Our target is a nuclear transport factor 2 family protein from Halobacteria.

Target sequence: MPEISIEENCGNSPRKQFLSDFCVAFCERNEEAILSMLTDDVRLAIIGEKTLEGRQSVVDSIDLFVEGVSEITVENIITHGDTAAVNGVINDDSGDTHAFCEIFTFEGHTKDANIKSIDSFVIEMV

Starting binder: SREERLERAREMARILRRLERELLRENPGKAEEIKRIFREFDIIVYAYLVRNGDERWKKKLEKAL

Predicted complex (target, then binder):
């Protein structure tokens, strides 16, 4: 189970806190929380790897994100309208470090809106 | 395919540019902070593009680092 560190500014608005909680839910393998934060027809694309369709598919694939990971650090969360961006660093069990970037789209502008899409990619840091 | 990965990454770069412009417009007193944060996103996206063969982004990556 990865250790998760979230920079202080990532929780200074309701939507930023929502995304922080989403990242924590993955690290904790909290399926119920993840399901509650995604739309039924959510699309999660790991660029160059695969696309997951539907919130159950995302929950069924949690290990793609957390298996072999020692630590995840969330550095920045940016929110505007129905769009957000998140970046951070992943340290794996073998000692390798990767940077990640994710773009989120919400189903609407309200504070109750769930995540409709996620585009993500990871690169190895040299 | 490589072409599809490159186009998806280019689209993410365009989205980041739009978000930055909108935040700069709405927050004129925070321009340096906003630019610093988006530089961190840019390093990741530009590195992905260069690593996947789009060398046109190499100069932008060097300036971001």
């Amino acid at each position: 189970m990865p250790e998760i560190s979230i920079e202080e500014n990532c929780g200074n608005s309701p939507r930023k806190q929502f995304l922080s909680d989403f990242c924590v839910a993955f690290c904790e393998r909290n399926e119920e929380a993840i399901l509650s934060m995604l739309t039924d027809d959510v699309r999660l694309a790991i660029i160059g790897e695969k696309t997951l369709e539907g919130r159950q598919s995302v929950v069924d694939s949690i290990d793609l994100f957390v298996e072999g990971v020692s630590e995840i650090t969330v550095e920045n969360i940016i929110t505007h309208g129905d769009t957000a961006a998140v970046n951070g660093v992943i340290n794996d069990d073998s000692g390798d470090t990767h940077a990640f970037c994710e773009i989120f789209t919400f189903e609407g502008h309200t504070k109750d809106a769930n995540i409709k899409s996620i585009d993500s990619f990871v690169i190895e840091m040299v | 395919s490589r072409e599809e990965r490159l186009e998806r990454a280019r689209e993410m770069a365009r989205i980041l540019r739009r978000l930055e412009r909108e935040l700069l417009r709405e927050n004129p007193g925070k321009a340096e902070e906003i630019k610093r944060i988006f530089r961190e996103f840019d390093i990741i996206v530009y590195a992905y593009l260069v690593r996947n063969g789009d060398e046109r982004w190499k100069k932008k990556l060097e300036k971001a680092l």

Every structure and binding outcome here is computed, not measured.

## Round 1: I44V

I44V is predicted to be unfavorable for binding. On the binder's second helix, Ile44 packs against the target's Asn87, Ala99, Phe100, Cys101, Phe121 and Ile123. Valine, one carbon shorter, loses Asn87 and Ile123, which probably explains the cost. The starting design remains our incumbent, the best so far.

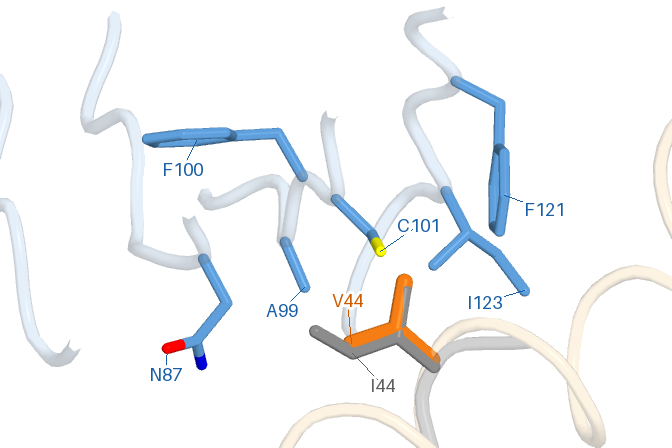
Binder mutation I44V near target Asn87, Phe121 and Ile123, with the old side chain gray, the new one orange and target residues blue. These views use one predicted model apiece and draw its polar contacts as dashes; only those that persist from model to model count as bonds in the text.

## Round 2: R8K, L16A, R51Q

Checked in silico, this trio looks like a large downgrade. In the incumbent, Arg8 forms a salt bridge with target Asp119, Leu16 rests on target Ile103, and Arg51 hydrogen-bonds to the backbone of target Glu124. The variant cannot be placed reliably, so we can't tell which change matters.

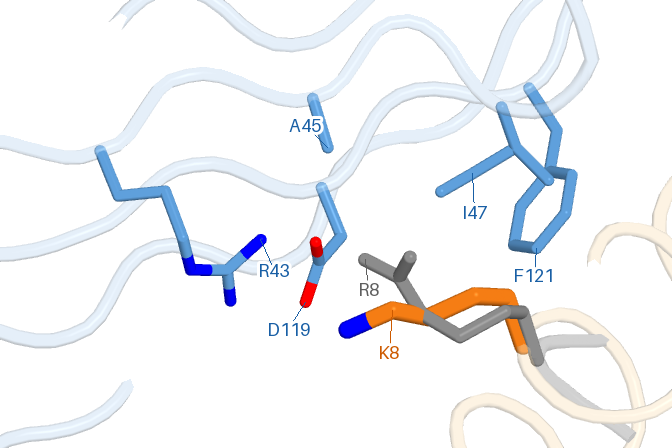
R8K beside target Arg43, Ile47 and Asp119.

## Round 3: I15V, I44V

For this double variant, predicted affinity declines. Val15, on the first helix, keeps isoleucine's contact with target Ile103, while Val44 again gives up the target's Asn87 and Ile123. That repeated loss may be explanation enough.

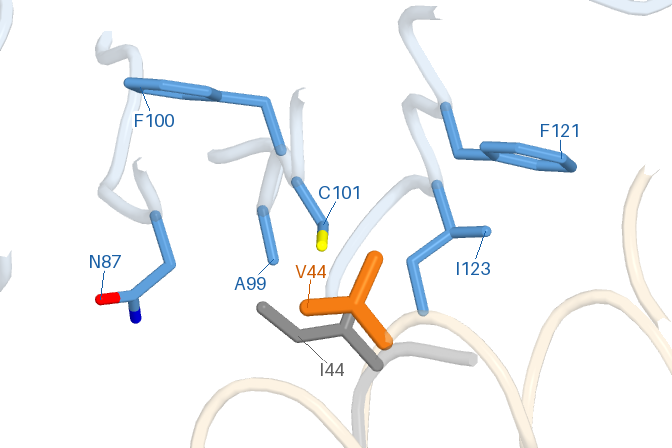
I44V among target Asn87, Cys101 and Ile123.

## Round 4: M12Q, F38V, I44V

With these three on the binder, modelled binding is up, and we have a new incumbent. Gln12 keeps methionine's contacts with target Ile103, Asp119 and Phe121 but leaves Ile47 and Cys101. Val38 only grazes target Ile78, where phenylalanine packed. This time Val44 reaches target Ile123.

Binder Ala9 also meets target Phe121, and binder Leu19 moves from target Thr83 to Ile78 and Thr79. The helices seem to settle differently, though we can't credit one mutation.

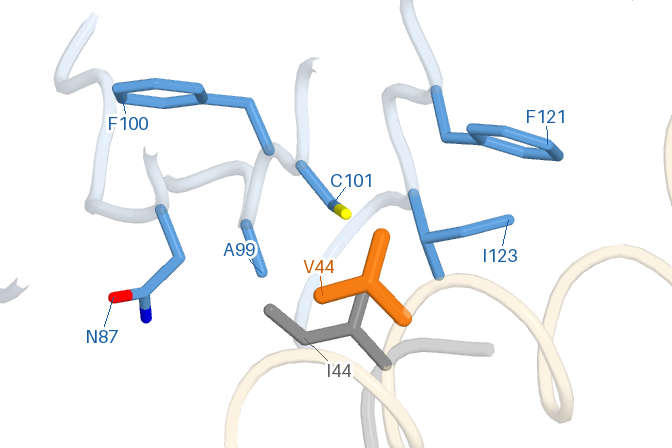
I44V with target Ala99, Phe121 and Ile123.

## Round 5: V44I

In this binder, V44I sharply reduces predicted binding. The restored isoleucine loses target Phe121, binder Leu19 loses target Thr79 and Ala84, and binder Ala47 loses target Ile123. So the better size at position 44 depends on its surroundings: the extra carbon that suited the starting design may unseat this one.

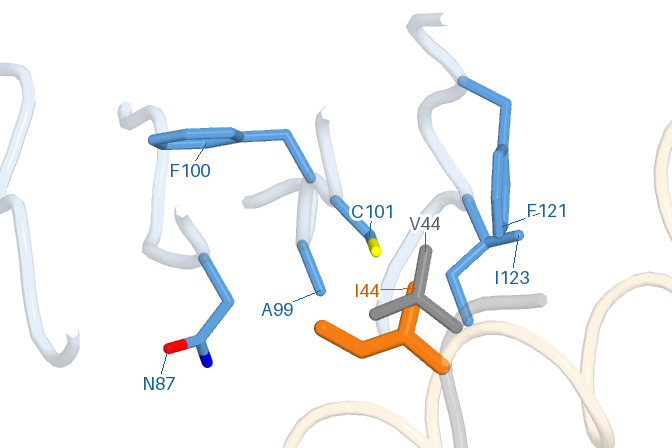
V44I near target Cys101, Phe121 and Ile123.

## Round 6: A9G, L19V

Predicted binding by this variant trails the incumbent's by far, with no dependable pose. Ala9 had touched target Phe121, and Leu19 had covered target Ile78, Thr79, His80 and Ala84. Both mutations remove carbon from the interface, and both favor a helix less, so packing or folding could be suffering.

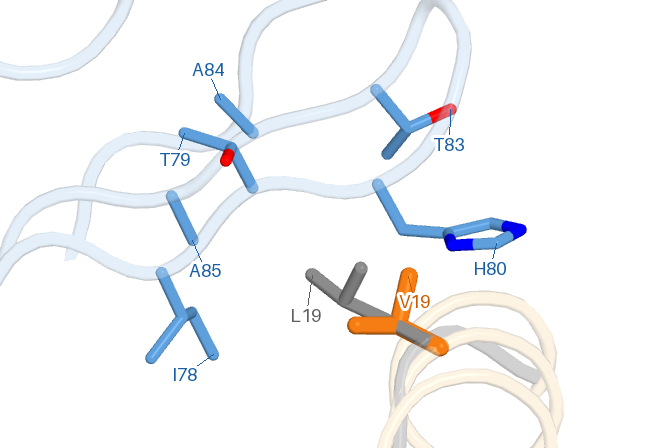
L19V laid onto the earlier design's pose, near target Ile78, Thr79, His80 and Ala84.

## Round 7: Q12K, Y48K

This pair is predicted to be strongly unfavorable, and the model finds no convincing placement. Gln12 had lain against target Ile103, Asp119 and Phe121, and Tyr48 against target Ile47, Gly48, Phe121 and Ile123. Burying charged lysines on this largely hydrophobic surface is probably costly.

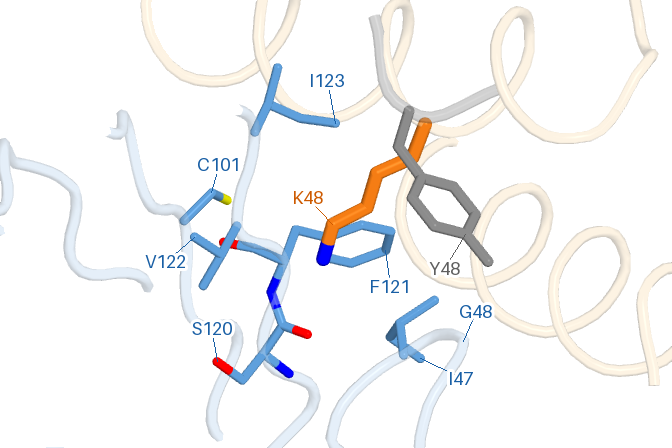
Y48K laid onto the earlier design's pose, by target Ile47, Phe121 and Ile123.

## Round 8: R8E, A47T

In silico, these two look like an upgrade, and both carry forward. Arg8 had paired with target Asp119 but also sat near the positive target Arg43. Glutamate gives up the bridge, removes that repulsion and only brushes target Ile47. Binder Gln12 now hydrogen-bonds to the freed Asp119, while Thr47 keeps alanine's contact with target Ile123. The rearranged polar contacts may help, but neither mutation is tested alone.

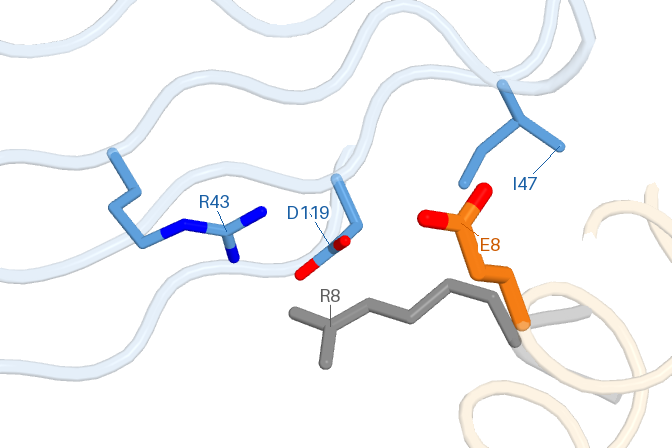
R8E with target Arg43, Ile47 and Asp119.

## Round 9: E26L, R51S

For this variant, computed affinity falls steeply, and its pose is uncertain. Glu26 had hydrogen-bonded to target His80, and Arg51 to the backbone of target Glu124. Leucine's side chain cannot hydrogen-bond, and serine is probably too short to stand in for arginine, so two anchors may go at once.

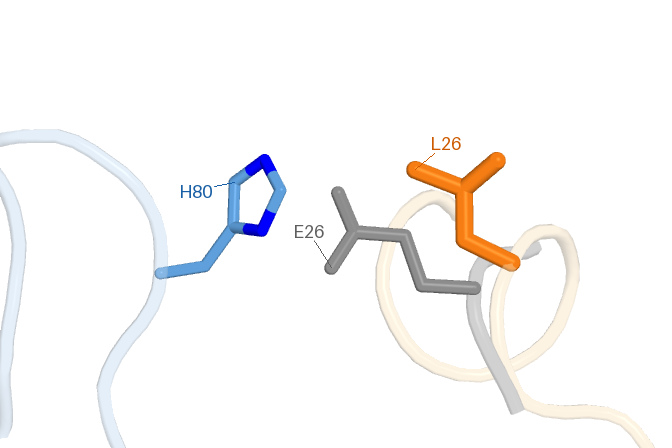
E26L laid onto the earlier design's pose, beside target His80.

## Round 10: R5Q

R5Q on the binder leaves predicted binding about flat. Near the start of the first helix, Arg5 touches Gly48 in a target loop. Glutamine keeps that contact and adds a hydrogen bond to its backbone, perhaps worth little where water competes. We keep the incumbent.

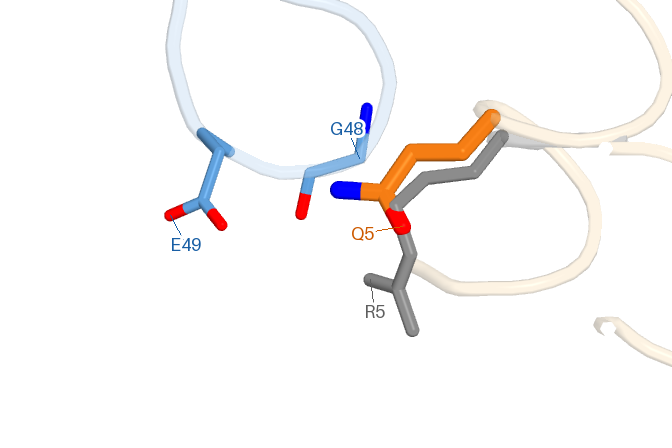
R5Q next to target Gly48 and Glu49.

## Round 11: E22T, L23M, Y48F

Together, these mutations greatly reduce modelled binding. Yet Thr22 still touches target His80, Met23 still touches target Ile78, and Phe48 keeps target Ile47 and Phe121 while adding Gly48. Binder Leu19 does lose target Ala84, but the contacts don't explain so large a drop.

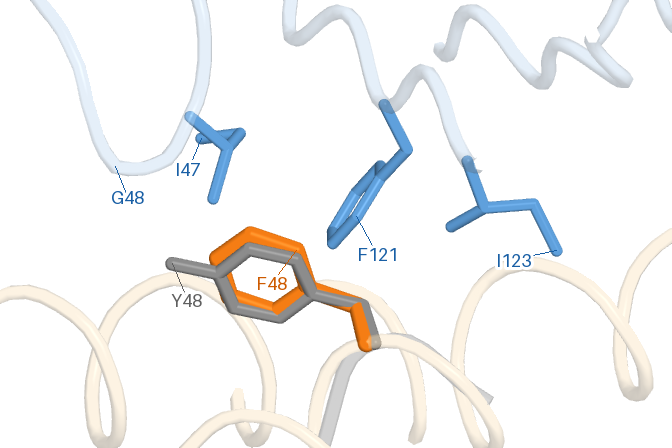
Y48F against target Ile47, Gly48 and Phe121.

## Round 12: E22R, F41Q

Binding by this variant is predicted to fall far short of the incumbent's, and no trustworthy pose emerges. Phe41, on the second helix, had spread across target Asn76, Ile78, Ala85, Val86, Asn87 and Cys101. Polar glutamine is probably a poor substitute for that ring. Arg22 also reverses the charge beside target His80, so either could contribute.

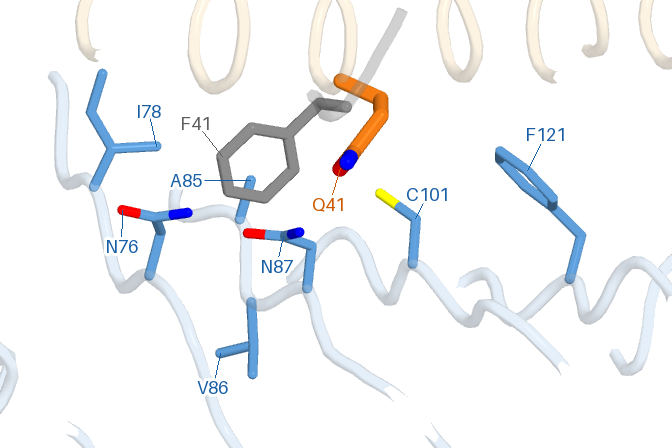
F41Q near target Ile78, Ala85, Asn87 and Cys101.

## Round 13: E22P

The model rates E22P as highly unfavorable. Proline still touches target His80, but binder Glu26 loses its packing on that histidine, and binder Leu19 picks up target Thr83. Proline lacks the backbone hydrogen a helix needs, so it may distort this stretch as well as removing the acid.

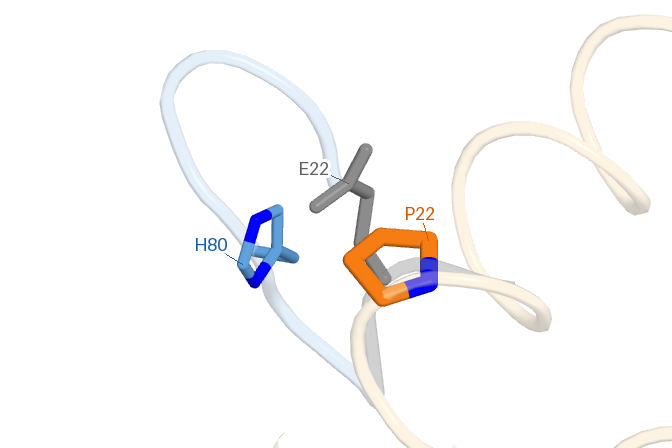
E22P beside target His80.

## Round 14: E22L, F41V

Checked computationally, this pair looks like a major downgrade. Leu22 stays on target His80. Val41 keeps target Ala85, Asn87 and Cys101 but loses Asn76, Ile78 and Val86, and new contacts from binder Leu23, Ile37 and Glu40 don't make up the difference. Position 41 may need bulk as well as hydrophobicity, though losing Glu22 could also matter.

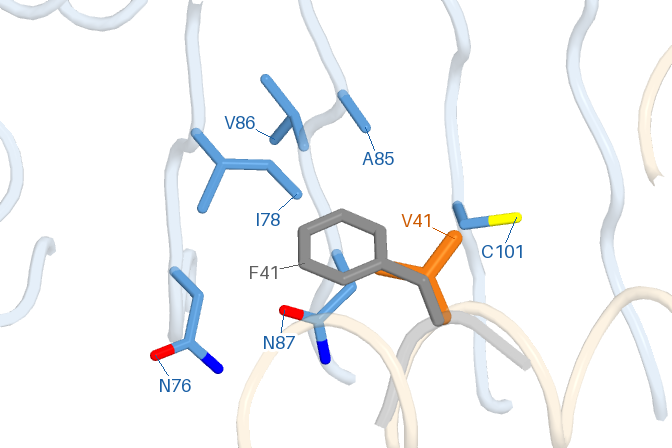
F41V among target Asn76, Ile78, Ala85 and Cys101.

## Round 15: R5W

For the R5W variant, predicted affinity improves, making it the incumbent. Arginine touched only target Gly48. Tryptophan lies across target Ala45, Ile46, Ile47, Gly48, Glu49 and Lys50, covering the loop and its flanking strands. That broad ring probably buries surface that neither arginine nor glutamine covered.

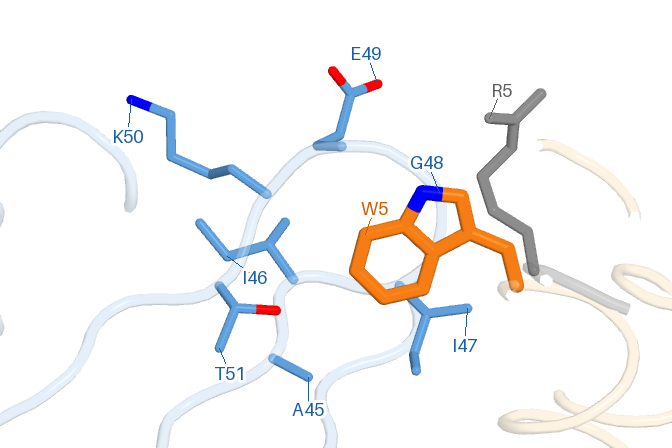
R5W with target residues Ala45 through Thr51.

## Round 16: V38D

With V38D on the binder, computed binding is far down, and the pose is unresolved. Val38 has only a glancing contact with target Ile78, so lost packing explains little. Aspartate may put a charge somewhere poorly hydrated, or destabilize the binder's helices.

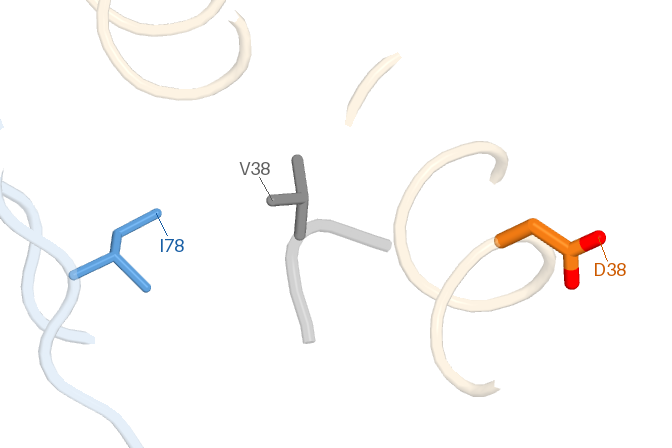
V38D laid onto the earlier design's pose, near target Ile78.

## What the target wants

The best design comes from round 15 and carries R5W, R8E, M12Q, F38V, I44V and A47T. Its modelled interface is confident, and it is predicted to bind far better than the start.

Final binder: SREEWLEEAREQARILRRLERELLRENPGKAEEIKRIVREFDIVVYTYLVRNGDERWKKKLEKAL

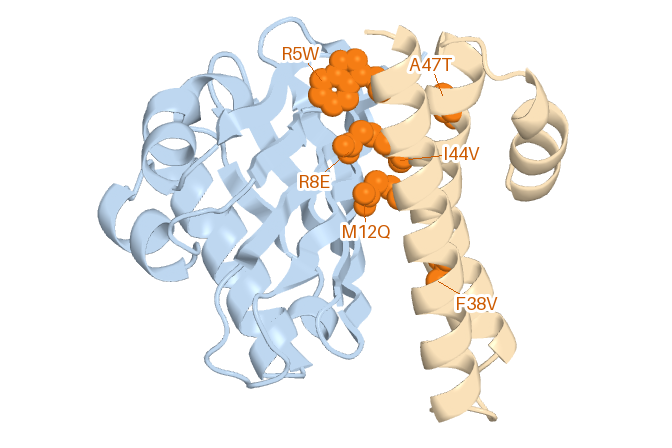
The final complex, with the target pale blue, the binder pale orange and side chains that differ from the start as orange spheres.

The predictions favor two helices laying hydrophobic side chains across the target's strands. Binder Phe41 covers the patch around target Ala85 and Cys101, while Ala9, Val44, Val45 and Tyr48 gather around target Phe121, and Leu19 and Leu23 meet target Ile78. Position 44 needs a size matched to its neighbors, here valine. The clearest single gain is a large aromatic at position 5, over the target's Gly48 loop.

Around that core, the favored design uses polar partners: Glu8 bridges to target Arg43, despite lying near Asp119, and Gln12 hydrogen-bonds to Asp119. Glu22 and Glu26 hold target His80, and Arg51 reaches the backbone of target Glu124.

The predictions argue against proline at binder position 22 and aspartate at 38. More tentatively, since these changes come in groups, avoid shrinking 9, 16, 19 or 41, putting lysine at 12 or 48, and replacing the polar anchors at 22, 26 and 51.